Target, an aminotransferase class III-fold pyridoxal phosphate-dependent enzyme from Vibrio (possibly a single domain): CGGYAVCFMHGPTFMGNPLACAVATASLELIEQGDWQQQTQQIEMLFSELLPKLEEYDLVKNTRWLGAIGVVETHRPVNMETIQALFVEHGVWIRPFGNLIYMMPPFISKPEDIEKLINAIDAALQRKDCFAS

Starting antibody Fv, with heavy (H:) and light (L:) chains numbered sequentially and prefixed to distinguish their residues from the target's: VH: QVQLQQWGAGLLKPSETLSLTCAVYGGSINRAFLSWIRQPPGKGLEWIGEIINGGGTNYNPSLKSRVTISVDTSKNQFSLKLSSVTAADTAVYYCARTYYSSKGSQSHNWGQGTLVTVSS VL: DVVMTQSPLSLPVTPGEPASISCRSSQSLLLALSRNFLDWYLQKPGQSPQLLIYLASNRASGVPDRFSGSGSGTDFTLKISRVEAEDVGVYYCMQYLYYPYTFGQGTKVEIK

Predicted structure:
Amino acid sequence: CGGYAVCFMHGPTFMGNPLACAVATASLELIEQGDWQQQTQQIEMLFSELLPKLEEYDLVKNTRWLGAIGVVETHRPVNMETIQALFVEHGVWIRPFGNLIYMMPPFISKPEDIEKLINAIDAALQRKDCFAS
Amino acid sequence: QVQLQQWGAGLLKPSETLSLTCAVYGGSINRAFLSWIRQPPGKGLEWIGEIINGGGTNYNPSLKSRVTISVDTSKNQFSLKLSSVTAADTAVYYCARTYYSSKGSQSHNWGQGTLVTVSS
Amino acid sequence: DVVMTQSPLSLPVTPGEPASISCRSSQSLLLALSRNFLDWYLQKPGQSPQLLIYLASNRASGVPDRFSGSGSGTDFTLKISRVEAEDVGVYYCMQYLYYPYTFGQGTKVEIK
């Protein structure tokens, strides 16, 4: 996380994680550019309405979002092989690692594109083999 | 409790610019969706557009070339400008704030409305 | 633009009796997790609109439980189980899934 890093969205657990820092740094660059704000407003609204419902799964520790970046945090780490295969089946580009499932849809995404992302995560949360025991 | 108060000139001539301001009390404008809606006399509601604090805007395509919504975070205010008005722009204009909590609950507040009349 | 069509446009009611207002959208408002992006507003005489129902079926804070919303996809209903005098005004449905956001024509509810 070099000197660009700010606090992770939800506390210090990820302050030393290089991959989480890289994601946080990229998010900051997008925010600072300004153009993303105009293009991401609907995506942020959709995340605001959709992600909290996933917290109904006991496996989900919390959900959070900033602009077009959405995060589902789970109590158990993902099973990378299984969950990535599921995401490929759903035709989505989602970056899971550890206990985190990051969504960074393109700024031009339509509601149906966001739906695909959410449906894929919803499907993964229903499958025990997508997560470590 | 969040309250919105709005103000601006209520009588305009054709070709002038409509300018309204909305102040938010009891709540921050940060990460809130800030919008303007209008209602021609005796008619229904028309969404004009919205802004998220920090600059993102979306406008009704029917008005896009003439509308600007902006935020003044230091005053906890946002504003509407609609250029080149005609009689068709006569309406009551409302500001509104929507805030989504991290648990998915929503807070919706509307201003009191401002009648703007564009003389023919 | 998504066209929102309300029925009826005028609804005279007797206090204590139920009332029902229909809203149909020209496109489905259903998205992931069974969420329908449809709100109901009430504009009482001389007042600005106030939110009654969000996401088709959730009552907003402070809204009496005599108000309920139902429906999915393209067909939605607002019900008032027992109309009270304070419920008069114009009811609007609004979709907020597709830009521009659009409202129905309004349903004027009044005591007959």

All structures and binding outcomes here are computed predictions, not laboratory measurements.

## Design 1

What does H:I51E/H:G54Y do in CDR-H2, where H:I51 only grazes Q41 and H:G54 makes no lasting contact?

Predicted binding is essentially unchanged, so the starting design stays. H:E51 also grazes Q41, while H:Y54 rests against L66, a contact that brings the pair no evident gain.

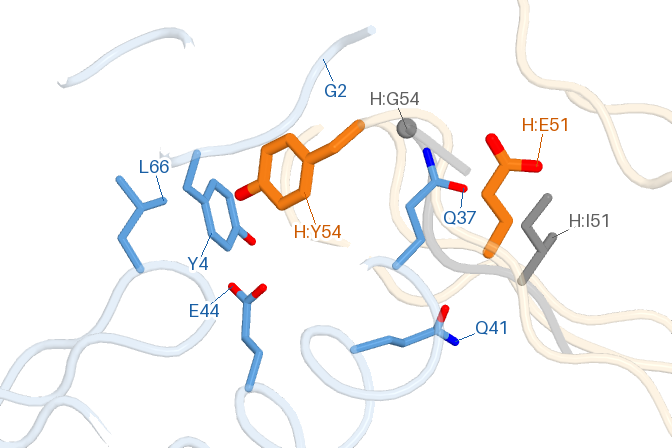
H:I51E/H:G54Y near Q37, Q41, E44 and L66, with old side chains gray, new ones orange and target residues blue. Each close-up shows one of several predicted models, with close polar atoms joined by dashes; some don't hold up in repeat predictions, and the text doesn't count them.

## Design 2

H:F33 lies against Q41, E44 and M45, and H:I52 against Q41. How does H:F33Y/H:I52K fare?

It is predicted to improve binding and becomes the best design so far. H:Y33 hydrogen-bonds to the Q41 and M45 backbone, and H:K52 keeps the Q41 contact while adding a salt bridge to E44. Either could outweigh the loss of the H:T57 backbone bond to Q41.

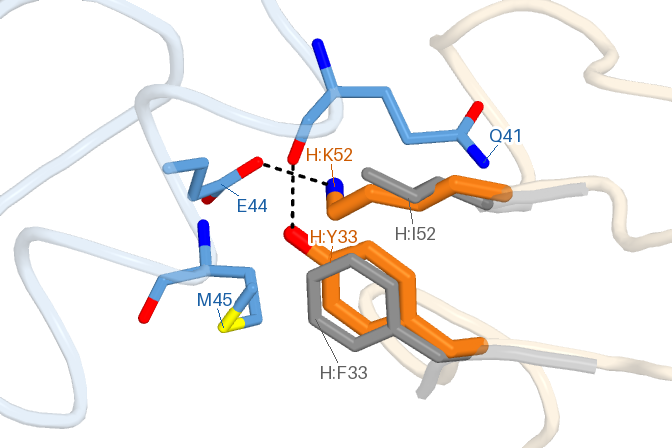
H:F33Y/H:I52K with Q41, E44 and M45.

## Design 3

What follows from H:E50D/L:L31I, given that H:E50 hydrogen-bonds to Q41 and L:L31 sits on P111 and E115?

Predicted binding is much weaker than for design 2. H:D50 loses steady contact with the target. L:I31 adds L50 to its contacts, but neighboring L:A32 loses its backbone bond to E115. Shortening the acid or branching the light-chain residue nearer its backbone may be responsible.

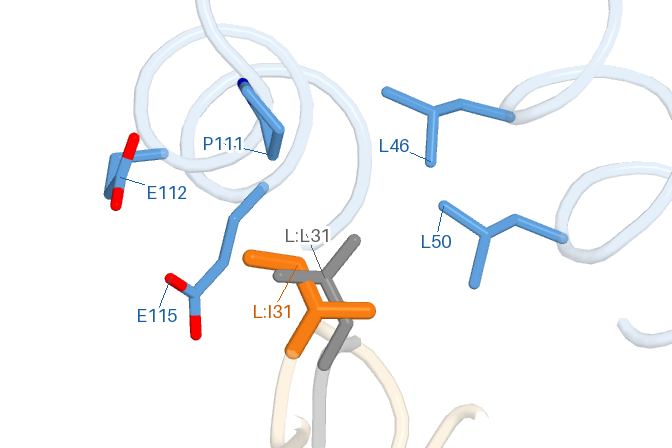
L:L31I with L46, L50, P111, E112 and E115.

## Design 4

The H:G56 backbone hydrogen-bonds to Q37 and Q41, while L:F37 covers M45, L46, E49 and L50. What is the effect of H:G56T/L:F37L?

The pair badly underperforms design 2 in silico, and no reliable binding arrangement emerges. Threonine may restrict a turn that needs glycine, or leucine may underfill the ring's space, but there are no trustworthy contacts to check.

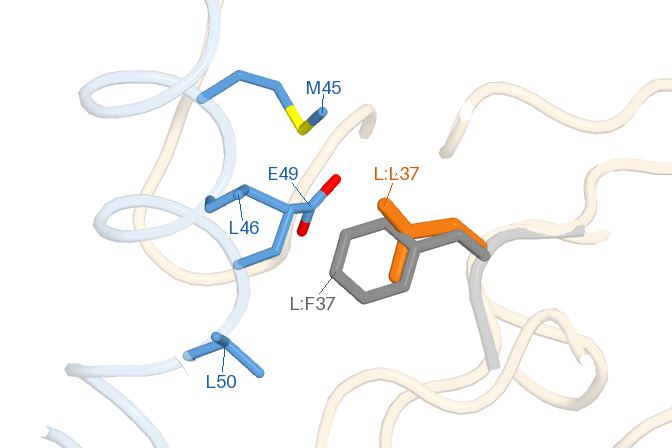
L:F37L, overlaid on the earlier pose, with M45, L46, E49 and L50.

## Design 5

H:Y33 grips Q41 and M45, H:N58 brushes Q41, and L:A32 nestles against E115 and I118, its backbone bonded to E115. Where does H:Y33M/H:N58L/L:A32R lead?

It is predicted to impair binding severely relative to design 2, leaving the antibody's placement uncertain. Losing the aromatic ring or forcing arginine into alanine's small space are plausible causes, though neither is tested alone.

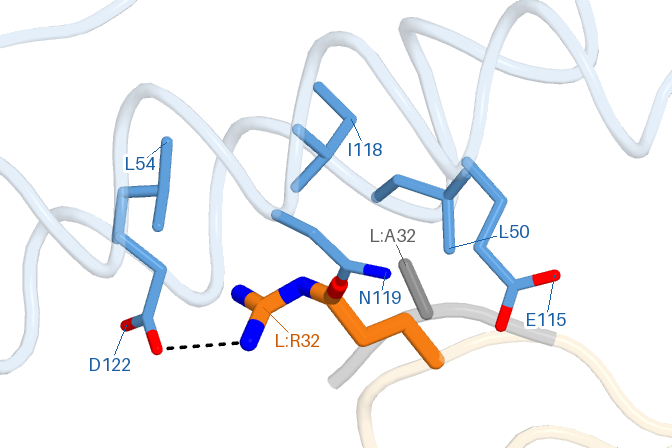
L:A32R with L50, L54, E115, I118, N119 and D122.

## Design 6

How about H:N58K/L:L55M, where H:N58 skims Q41 and L:L55 leans on E49?

Predicted binding falls far below that of design 2, with no dependable pose. The modest original contacts do not explain so large a drop.

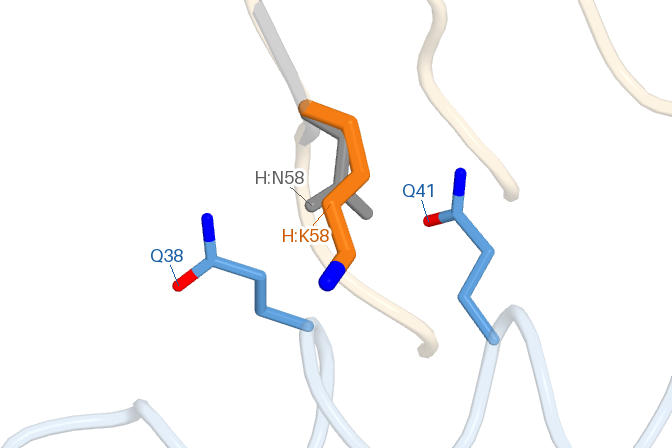
H:N58K, overlaid on the earlier pose, with Q38 and Q41.

## Design 7

In CDR-H3, H:S101 lightly touches W65, and H:K103 does the same to P52 and E55. L:Y99 rests on Q42. What comes of H:S101P/H:K103Y/L:Y99L?

The substitutions are predicted to diminish binding sharply, and design 2 stays. The complex cannot be modelled with confidence. Proline could distort the loop, while the other changes remove a positive charge near E55 and a ring beside Q42.

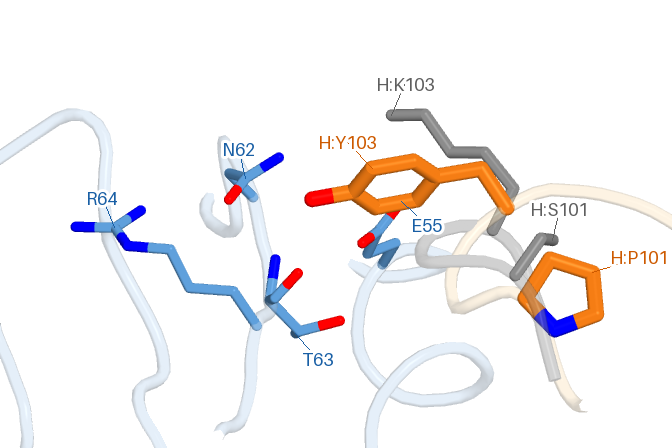
H:S101P/H:K103Y, overlaid on the earlier pose, with E55, N62, T63 and R64.

## Design 8

H:Y33 bonds to the Q41 and M45 backbone, and H:Q106 hydrogen-bonds to E49. What happens with H:Y33F/H:Q106R?

It outperforms design 2 in silico and is carried forward. The restored H:F33 lies on Q41, E44 and M45, and H:R106 forms a salt bridge with E49. H:Y100 gains a hydrogen bond to E49 but leaves M45. The charge pairing may help, and the hydroxyl of H:Y33 appears dispensable here.

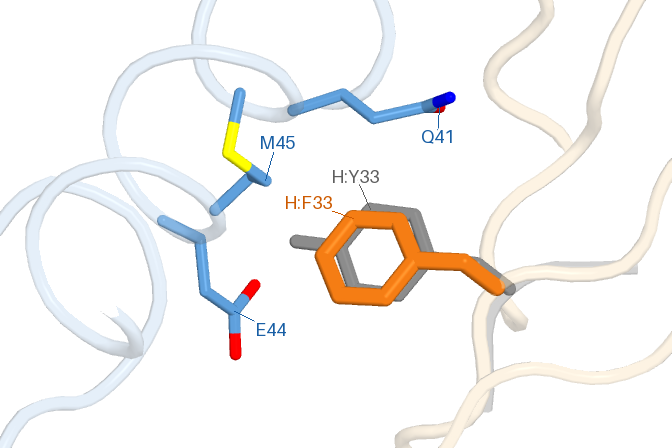
H:Y33F with Q41, E44 and M45.

## Design 9

H:T57 grazes Q38 and Q41, H:Y100 lies on S48 and E49 and hydrogen-bonds to the latter, and H:S105 has no steady partner. What does H:T57N/H:Y100R/H:S105G bring?

Predicted binding is stronger than for design 8, making this the best design so far. H:R100 keeps the packing and forms a salt bridge with E49, while contacts at H:N57 and H:G105 are unchanged. H:E50 no longer packs against Q41, nor L:A32 against L50. More positive charge at E49 is a likely reason for the gain, though the substitutions are not tested separately.

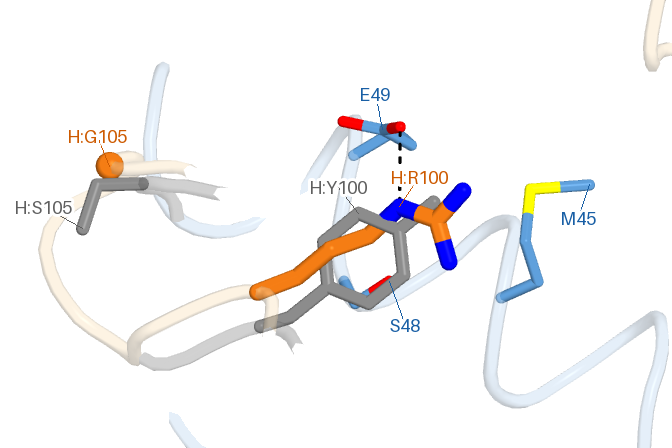
H:Y100R/H:S105G with M45, S48 and E49.

## Design 10

What does H:G104V/L:L31F do, with H:G104 just reaching P52 and L:L31 resting on P111 and E115?

It underperforms design 9 in silico by a wide margin. H:V104 has no steady contact, while L:F31 extends to L46 and L50. H:F33 packing and the H:K52 backbone bond are lost at Q41, as is the H:K103 salt bridge to E55. Added bulk may be shifting the heavy chain.

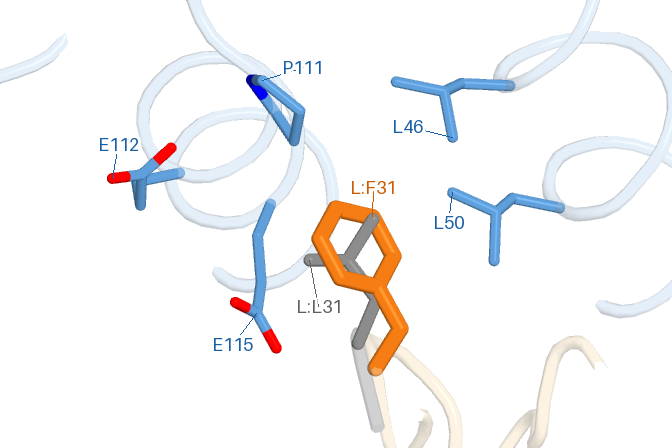
L:L31F with L46, L50, P111, E112 and E115.

## Design 11

H:S102 brushes P52, E55, T63 and W65, and L:Y96 packs against M45 and E49, hydrogen-bonding to E49. How does H:S102L/L:Y96R compare?

Against design 9, it is predicted to impair binding greatly. H:L102 settles on W65, L:R96 forms a salt bridge with E49 but abandons M45, and L:Y98 gains packing on E112. H:R100 leaves S48, and H:K103 loses its E55 bridge. With H:R100 and H:R106 already at E49, further charge may be worth less than tyrosine's packing.

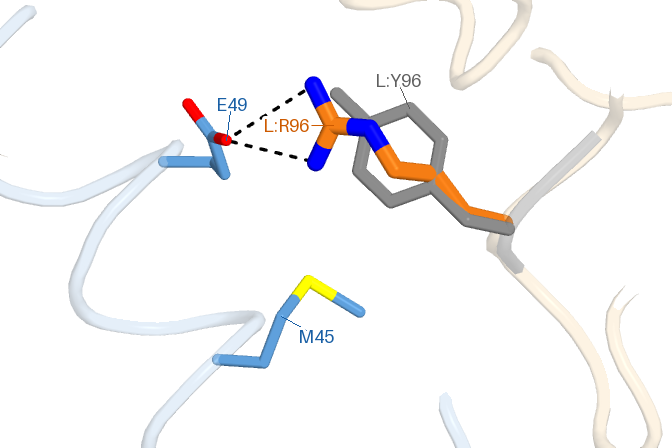
L:Y96R with M45 and E49.

## Design 12

L:F37 spans M45, L46, E49 and L50, L:L55 meets E49, and L:Y98 lies on P111 and hydrogen-bonds to E112. What results from L:F37L/L:L55F/L:Y98G?

Predicted binding is far weaker than for design 9. L:F55 still meets E49, but L:L37 only skims L46 and E49, and L:G98 only Q42. L:L33 slips off L50, L:Y96 slips off M45, and H:K52 loses its backbone bond to Q41. Removing the rings probably hollows out the interface, consistent with L:F37L in design 4.

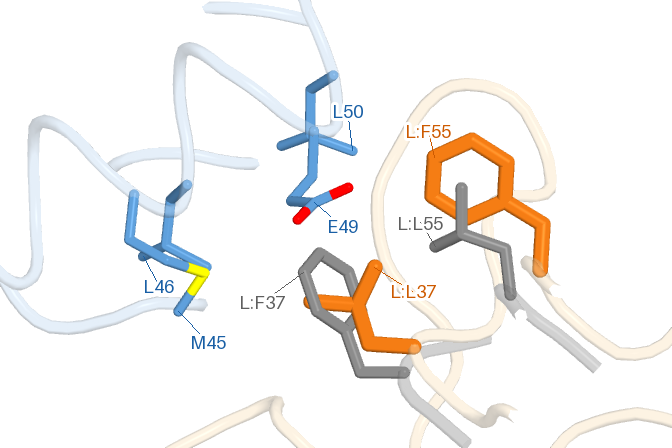
L:F37L/L:L55F with M45, L46, E49 and L50.

## Design 13

H:G56 bonds backbone to backbone with Q37, and H:S102 sits lightly by P52, E55, T63 and W65. What about H:G56R/H:S102I?

The pair is predicted to diminish binding heavily compared with design 9, and the antibody docks differently. H:R56 now lies on P52, E55 and W65, with a salt bridge to E55 and hydrogen bonds to T63. H:I102 meets L59, Q126, R127 and K128. The larger residues may not fit the original arrangement.

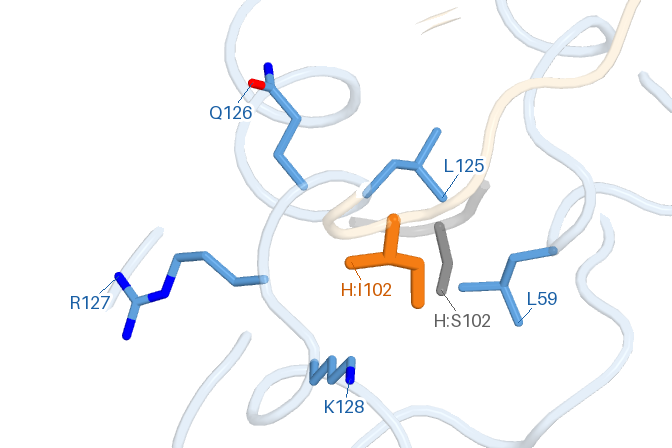
H:S102I, with the old binder overlaid on the new pose, beside L59, L125, Q126, R127 and K128.

## Design 14

What does H:G56I/H:S102D do to the same backbone bond with Q37 and the same light contacts around E55?

Predicted binding is considerably weaker than for design 9. H:I56 packs against Q37 and Q41 without the backbone bond, and H:D102 grazes the like-charged E55. H:K103 loses its E55 bridge, L:L33 leaves L50, and L:L55 leaves E49. Every replacement of H:G56 or H:S102 accompanies a large drop, suggesting these loops need their original small residues, though none is changed alone.

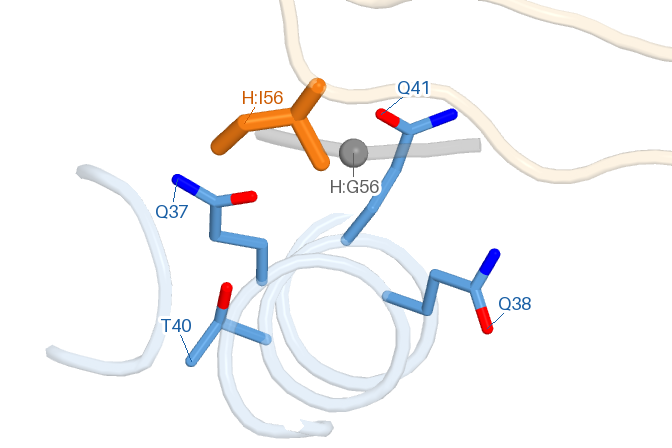
H:G56I with Q37, Q38, T40 and Q41.

## Design 15

H:R100 lies on S48 and bridges to E49, L:L33 fits among L50, K53, L54, I118 and D122, and L:Y96 holds M45 and E49. How does H:R100Y/L:L33V/L:Y96R fare?

It strongly underperforms design 9 in silico. H:Y100 keeps the packing without the salt bridge, L:R96 bridges to E49 but gives up M45, and H:F33 leaves E44. L:V33 reaches only L50 and K53. Relocating the arginine probably cannot compensate for the lost packing.

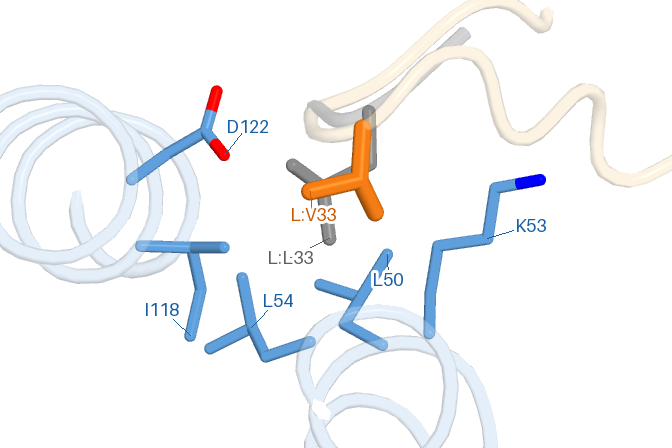
L:L33V with L50, K53, L54, I118 and D122.

## What does this target want?

Design 9 is the best overall. It carries H:I52K/H:T57N/H:Y100R/H:S105G/H:Q106R, has a confidently modelled interface, and is predicted to bind far more strongly than the start.

Its sequence: VH: QVQLQQWGAGLLKPSETLSLTCAVYGGSINRAFLSWIRQPPGKGLEWIGEIKNGGGNNYNPSLKSRVTISVDTSKNQFSLKLSSVTAADTAVYYCARTYRSSKGGRSHNWGQGTLVTVSS VL: DVVMTQSPLSLPVTPGEPASISCRSSQSLLLALSRNFLDWYLQKPGQSPQLLIYLASNRASGVPDRFSGSGSGTDFTLKISRVEAEDVGVYYCMQYLYYPYTFGQGTKVEIK

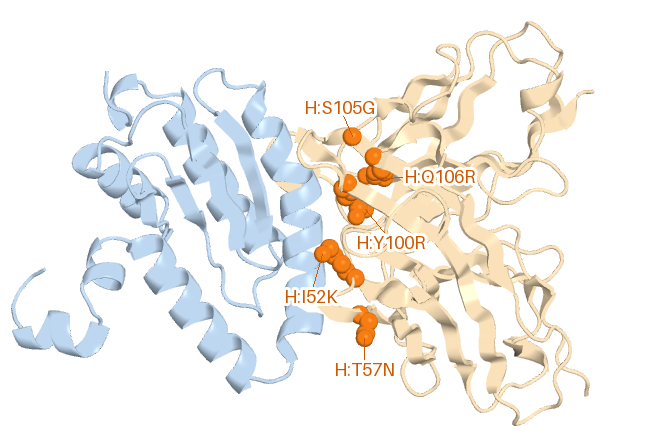
The final complex, with the target pale blue, the binder pale orange and side chains differing from the start as orange spheres.

The predictions favor long, positive heavy-chain side chains facing the glutamates on the target's helical surface: H:K52 at E44, H:R100 and H:R106 at E49, and H:K103 at E55.

They also favor aromatic rings at H:F33, L:F37 and L:Y96 around M45, and at L:Y98 by P111 and E112. Leucine suits L:L31 beside P111 and L:L33 in the groove between L50, L54 and I118. Small residues suit H:G56 and L:A32, whose backbones bond to Q37 and E115.

They disfavor designs that shrink these rings or L:L33, trade L:Y96 for arginine, shorten H:E50, or replace L:L31, H:N58, H:G56 or H:S102. Because substitutions always come in groups, these preferences are inferences, and a new contact or salt bridge is no guarantee of stronger predicted binding when existing contacts are lost.